Stepwise changes to a minibinder against a Capitella teleta C-type lectin domain

The target is a C-type lectin domain-containing protein from Capitella teleta.

Target sequence: MGGSCYLINHDKLTWEEARENCKDVDADLASITGTNDQSYITALVKSMTGSSSYWTGGNDLDQESGWKWSDGSPFAYFYWADGEPNDAGGEEWCIEVETGKDAKWNDHHCTEPRASICKKSGV

Starting binder: SILYYDEENGLSILDVDITEEGLLLIEFEVQGQNWTPVIPYEDVKYEVELPYGIKVPKELIEELYKRR

The two are predicted to dock like this:
């Protein structure tokens, strides 16, 4: 169980809007730093209905630094879907998990509206 | 449909579930926003604090779970 507190935001929002809503409830978009995090996120999104894609905190908004988690967690664990990421070099991309792909990661335009996963961190 | 409505807070609790893993899921709507907090049920002592400072007693959560 890991002691993490998660909240699902069912409203479909851009990545930046989703992050702000997480911050409004004293959370940030969820980071996935290992197999335990991934397994928990996988189980969580499979128990939800109404959405097939969920924003995480993964982003490359600072195009010079590569991928990072918005909560500052180390970006050292990877669970990309086959063929992903497919374009990290020229545009701003964000990481979503897809319920139909066993919650594997996909890079997607940060402006596309998605449900999202908040995780309380920083305590 | 709404399981419980609190006029004072404008809170609608839409569903309550406890998973096989012992996670409490509370789907609620307030101010037009729809959230599902996910809380280890063993960590709930007397109440659950929802966003915006709204507190829900454990007894109410248990009552609503029995109704589903």
């Amino acid at each position: 169980m890991g002691g993490s507190c998660y909240l699902i935001n069912h409203d479909k929002l851009t990545w930046e809007e989703a992050r702000e809503n997480c911050k409004d409830v004293d959370a940030d978009l969820a980071s996935i730093t290992g197999t335990n995090d991934q397994s928990y996120i996988t189980a969580l999104v499979k128990s939800m209905t109404g959405s097939s894609s969920y924003w995480t905190g993964g982003n490359d908004l600072d195009q010079e630094s590569g991928w990072k988690w918005s909560d500052g967690s180390p970006f050292a664990y990877f669970y990309w879907a086959d063929g992903e990421p497919n374009d990290a070099g020229g545009e701003e991309w964000c990481i979503e998990v897809e319920t139909g792909k066993d919650a594997k990661w996909n890079d997607h335009h940060c402006t596309e509206p998605r449900a999202s996963i908040c995780k309380k961190s920083g305590v | 449909s709404i399981l419980y409505y609190d006029e004072e807070n404008g809170l609608s609790i839409l569903d309550v579930d406890i998973t096989e893993e012992g996670l409490l899921l509370i789907e609620f709507e307030v101010q037009g926003q729809n959230w599902t907090p996910v809380i280890p049920y063993e960590d709930v002592k007397y109440e659950v604090e929802l966003p915006y400072g709204i507190k829900v007693p454990k007894e109410l959560i248990e009552e609503l779970y029995k109704r589903r």

All structures and outcomes here are computed predictions, and none has been checked by experiment.

The first step is T36L. Binder T36 sits on a strand, pairs backbones with target I8, hydrogen-bonds to H10 and rests against H10 and M48. For T36L, the model expects binding to fall sharply. It finds no reliable placement for the binder. Leucine lacks threonine's hydroxyl and strand-favoring β-branch, and either loss could matter.

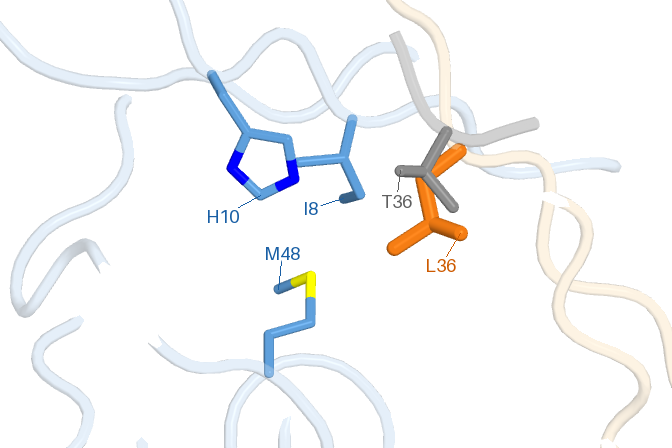
T36L beside target I8, H10 and M48, with the old side chain gray, the new one orange and target residues blue. Only one of the repeated predictions is pictured each time, with dashes for its possible hydrogen bonds; the text counts only contacts that most of the models share.

Next comes Q33M/N34Q/V38F, along the same strand. Q33 grazes target D11 and N21, N34 pairs backbones with H10, and V38 pairs with Y6 while touching Y6 and L44. Following these swaps, the predicted complex shows greatly impaired binding. Its arrangement is uncertain. Phenylalanine may crowd the strand pairing, but no swap is isolated.

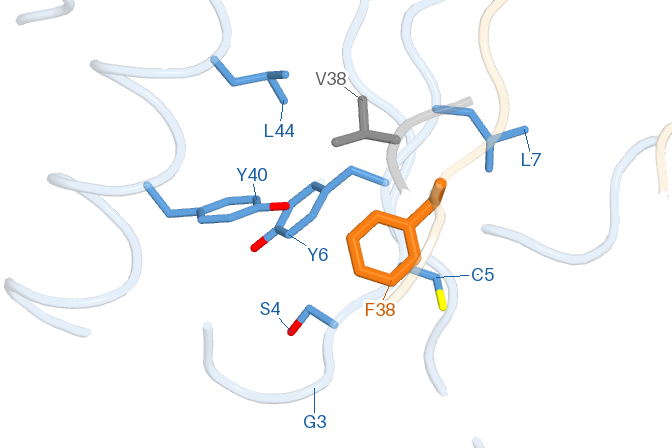
V38F, laid onto the earlier pose, near target Y6, L7, Y40 and L44.

E21D shortens a binder loop residue with no lasting target contact. The variant is thought to leave the binder less able to bind. The model cannot place it with confidence, and the contacts do not explain why.

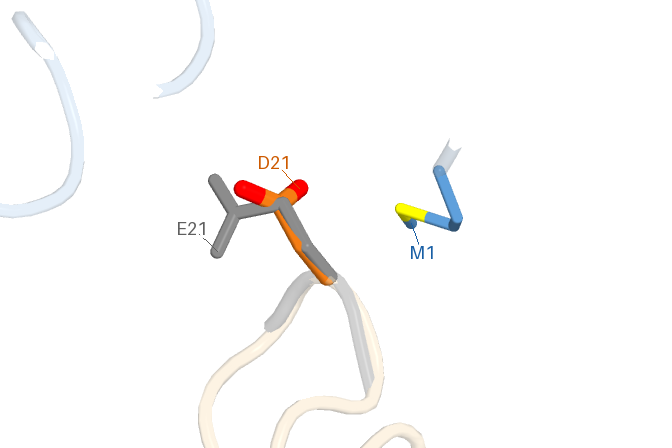
E21D, laid onto the earlier pose, near target M1.

In L25A/V38S/P51I, binder L25 brushes the target helix at S47 and M48, V38 lies against Y6 and L44, and P51 touches target L7 and V25. The predicted binding verdict is much worsened. No dependable complex emerges. Alanine and serine both give up nonpolar surface, a plausible cost, though replacing the proline may also contribute.

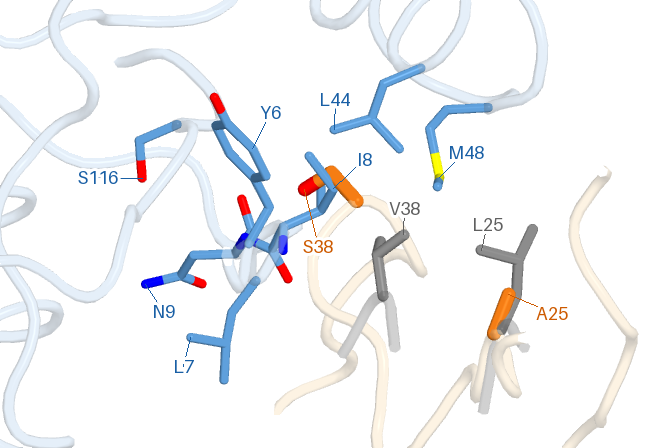
V38S and L25A, laid onto the earlier pose, near target Y6, L44 and M48.

L14K puts a charge on a binder strand position that has no steady contact with the target. The model expects binding to rise, and this becomes the running best. K14 makes no steady contact either, but binder N34 gains a hydrogen bond to target D11 and stops leaning on H10. The benefit is presumably indirect, by a route the contacts do not reveal.

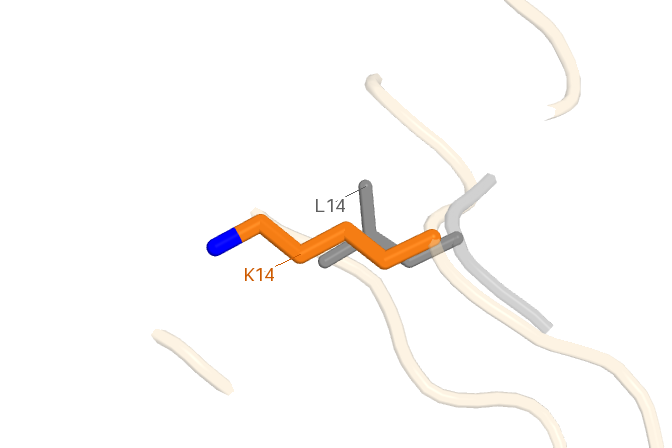
L14K, with no target residue close enough to draw.

On that background, Y46D replaces a binder loop tyrosine that stays clear of the target. Following the swap, the modelled complex shows essentially unchanged binding, so it is not kept. The aspartate also stays clear, which probably explains why so different a side chain is tolerated.

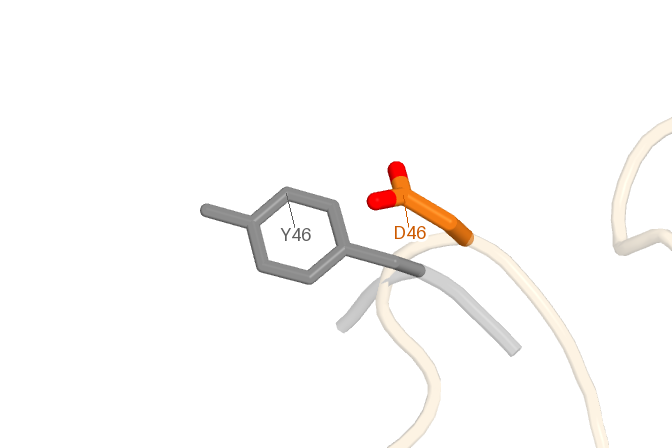
Y46D, with no target residue close enough to draw.

The next step is Q33T/T36F/Y52K. Binder Q33 skims D11 and N21, T36 bonds to I8 and H10, and Y52 rests on target V25. This variant is thought to be less able to bind. The binder shifts, and F36 pairs backbones with Y6 instead of I8, its ring against I8, L44 and M48. T33 just reaches L7, and K52 loses V25. Binder W35 picks up C5 and Y6, and L25 trades M48 for A43, but N34 loses its backbone bonds with H10 and D11. The strand seems to have slipped into a poorer register, though the cause could be any of the swaps.

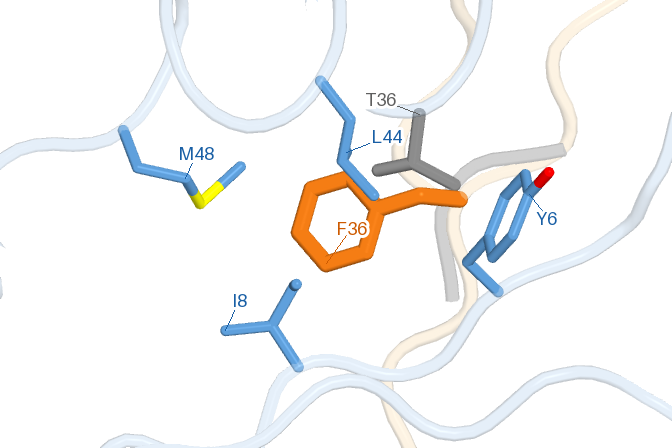
T36F near target Y6, I8, L44 and M48, with the old binder laid onto the new pose.

E42K reverses the charge of a binder loop residue that has no persistent target contact. The computed binding verdict is steady, and the running best stands. Lysine finds no partner either, so charge here seems to matter little.

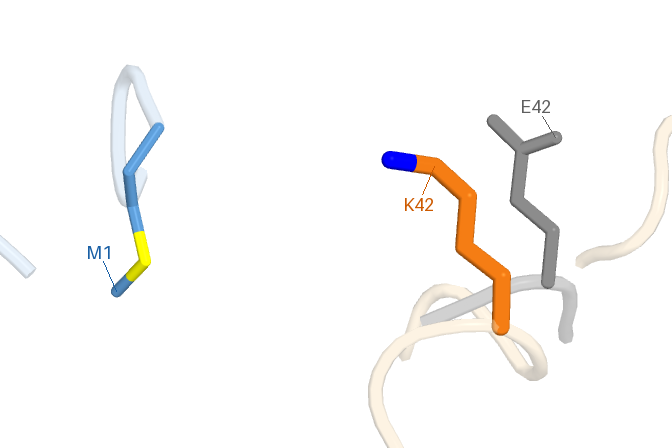
E42K near target M1.

T19Y/G32Q/D43V changes the binder's periphery, where T19 lightly touches target S47, G32 touches D11 and D43 touches M1, all marginally. The model expects binding to fall steeply. It settles on no clear pose. Such faint contacts hardly explain that, although losing a loop glycine could strain the binder's own backbone.

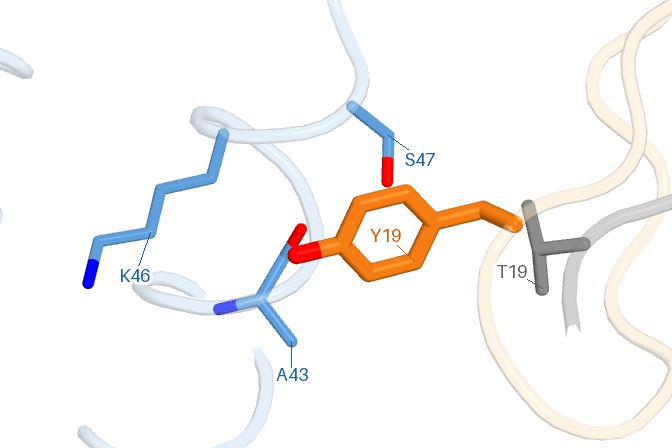
T19Y, laid onto the earlier pose, near target A43, K46 and S47.

In L23V/L25E/G32A, binder L23 and L25 lie against the target helix at Y40 and M48 respectively, and G32 grazes D11. Following these swaps, the predicted complex shows severely impaired binding. The binder's position is unresolved. Valine may fall short of Y40, and glutamate is a poor neighbor for methionine, but the glycine is lost again too.

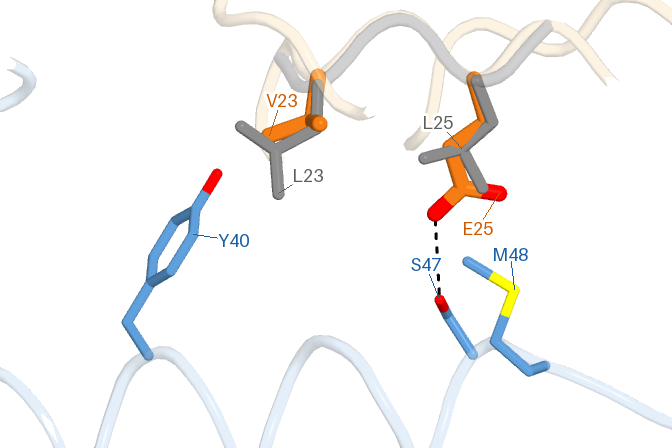
L25E and L23V near target Y40, S47 and M48.

T36M returns to the binder threonine that bonds to target I8 and H10 and touches M48. The variant is thought to leave the binder far less able to bind. No trustworthy pose is found. Leucine and methionine have now each failed alone, and phenylalanine fared poorly in company, suggesting that this position suits a compact side chain able to hydrogen-bond with H10.

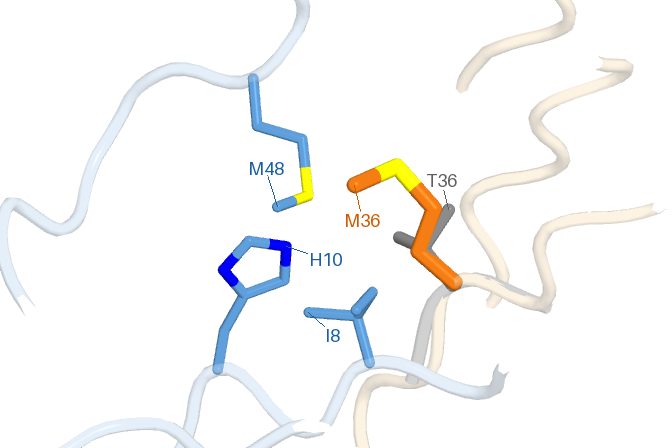
T36M near target I8, H10 and M48.

Next is L23M/E27Y/P51M. Binder L23 touches target Y40, E27 brushes H10, and P51 sits against L7 and V25. The predicted verdict on binding is much worsened. In a shifted pose, M23 loses Y40, Y27 only skims S47 and M48, and M51 keeps L7 but not V25. Binder Y52 also leaves V25, and N34 loses its backbone bond to D11. The longer side chains apparently fail to reproduce the fit on either side of the paired strand.

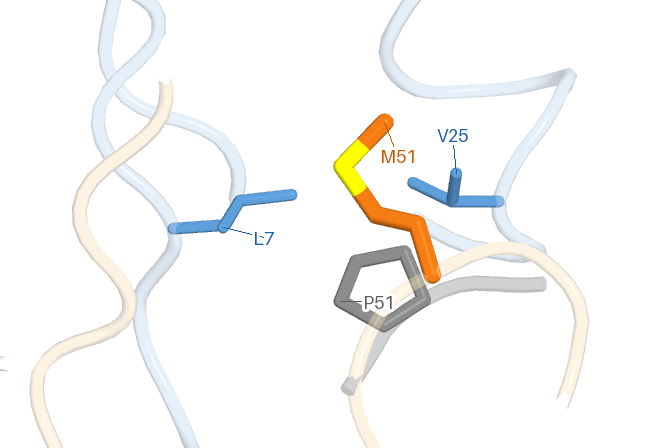
P51M near target L7 and V25.

L23I/W35N/V38I alters the binder's contacts with target Y40 through L23, and with Y6 and L44 through V38. It also replaces W35, which spreads across L7, I8, N9, N21, V25 and C118 in the starting design. The model expects binding to drop a long way. It cannot dock this variant convincingly. Small, polar asparagine could not cover the tryptophan's largely nonpolar patch, making it the leading suspect, though the isoleucines are not cleared.

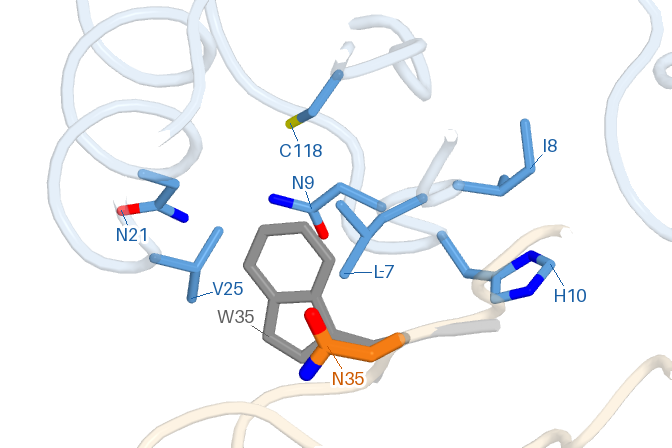
W35N, laid onto the earlier pose, near target L7, I8, N9, N21, V25 and C118.

In L23P/E27Y/V38D, binder L23 again starts against Y40, E27 at the edge of H10, and V38 against Y6 and L44. Following these swaps, the modelled complex shows heavily impaired binding. No pose is well supported. Proline tends to disrupt a strand and aspartate would put a charge beside L44, so either could be responsible.

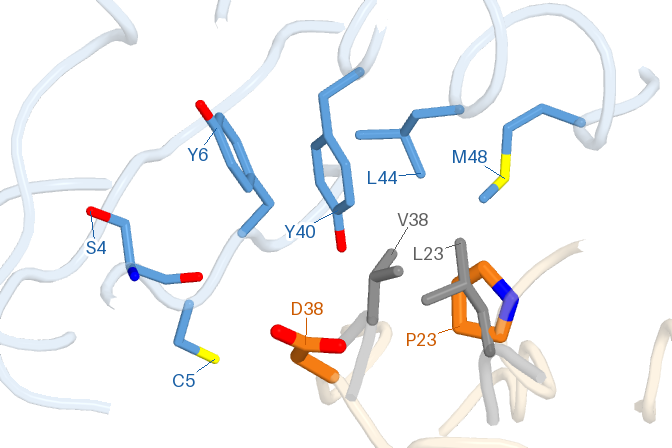
V38D and L23P, laid onto the earlier pose, near target Y6, Y40 and L44.

N34S shortens the binder asparagine that pairs backbones with target H10 and hydrogen-bonds to D11. The variant is thought to be less able to bind. S34 keeps the backbone pairing and leans on H10, but the D11 bonds disappear and binder W35 loses touch with I8. Serine is probably too short to stand in for the amide, which fits the gain seen when N34 first engaged D11.

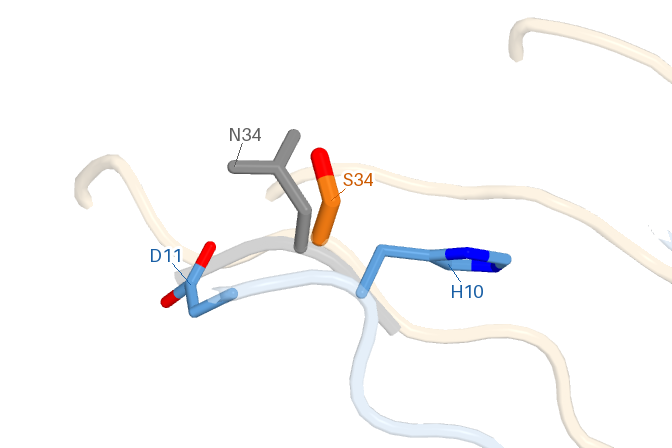
N34S beside target H10 and D11.

Then comes L25M/P37L/Y46D. Binder L25 rests on target M48, P37 lies in the paired strand against L7, and Y46 is away from the interface. The predicted binding verdict is greatly improved, and all these swaps are carried forward. M25 now lies on S47, L37 covers C5 as well as L7, and binder I39 also reaches C5, while D46 still touches nothing on the target. V38 gives up its side-chain contact with Y6 but keeps the backbone pairing, and Y52 leaves target V25. Y46D was neutral alone, which points to the other swaps without separating them. Leucine could plausibly help by adding nonpolar surface and relieving a proline's constraint on the strand.

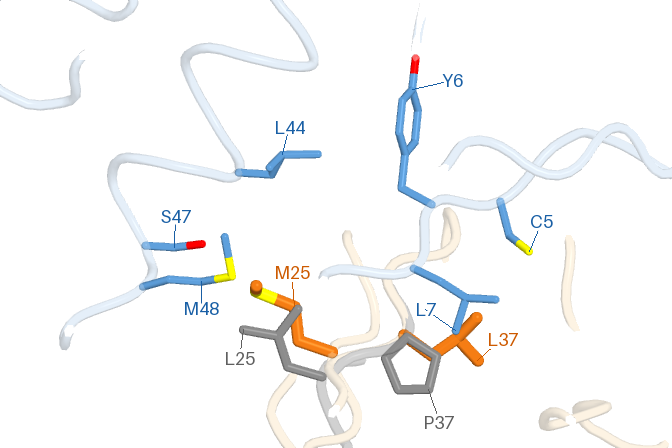
P37L and L25M near target C5, L7, S47 and M48.

The best design overall is therefore L14K/L25M/P37L/Y46D, with a confidently modelled interface and predicted binding far better than at the start.

Final binder: SILYYDEENGLSIKDVDITEEGLLMIEFEVQGQNWTLVIPYEDVKDEVELPYGIKVPKELIEELYKRR

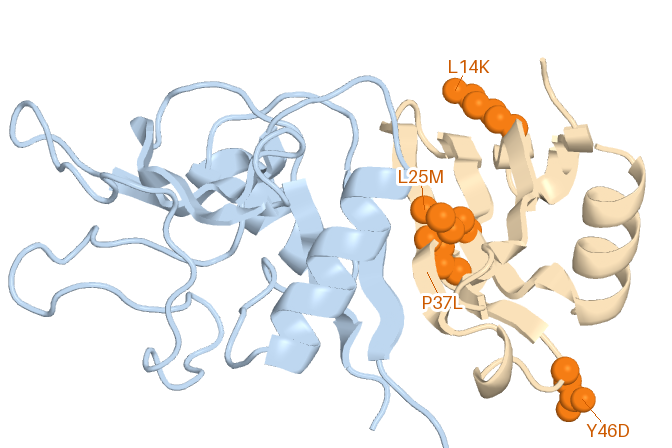
The whole final complex, target pale blue and binder pale orange, with side chains that differ from the start as orange spheres.

For this target, the predictions favor a binder strand paired along its Y6 to H10 stretch, with binder V38 opposite Y6, T36 opposite I8 and N34 opposite H10. Single swaps support asparagine at 34, to reach target D11, and threonine at 36, to bond with H10. They also favor lysine at 14 and glutamate at 21, for reasons the contacts leave open.

The nonpolar preferences rest on combined swaps and are less certain. In the binder, they are a large aromatic at 35 over target L7, V25 and C118, leucine at 37 and isoleucine at 39 against C5, compact valine at 38, and proline at 51 against L7 and V25. Facing the target helix, leucine at 23 suits Y40 and methionine at 25 suits S47. The predictions argue against larger hydrophobes at binder position 36, small or charged residues at 25, polar ones at 35 or 38, and perhaps any replacement of G32, while loop positions 42 and 46 tolerate the changes tried.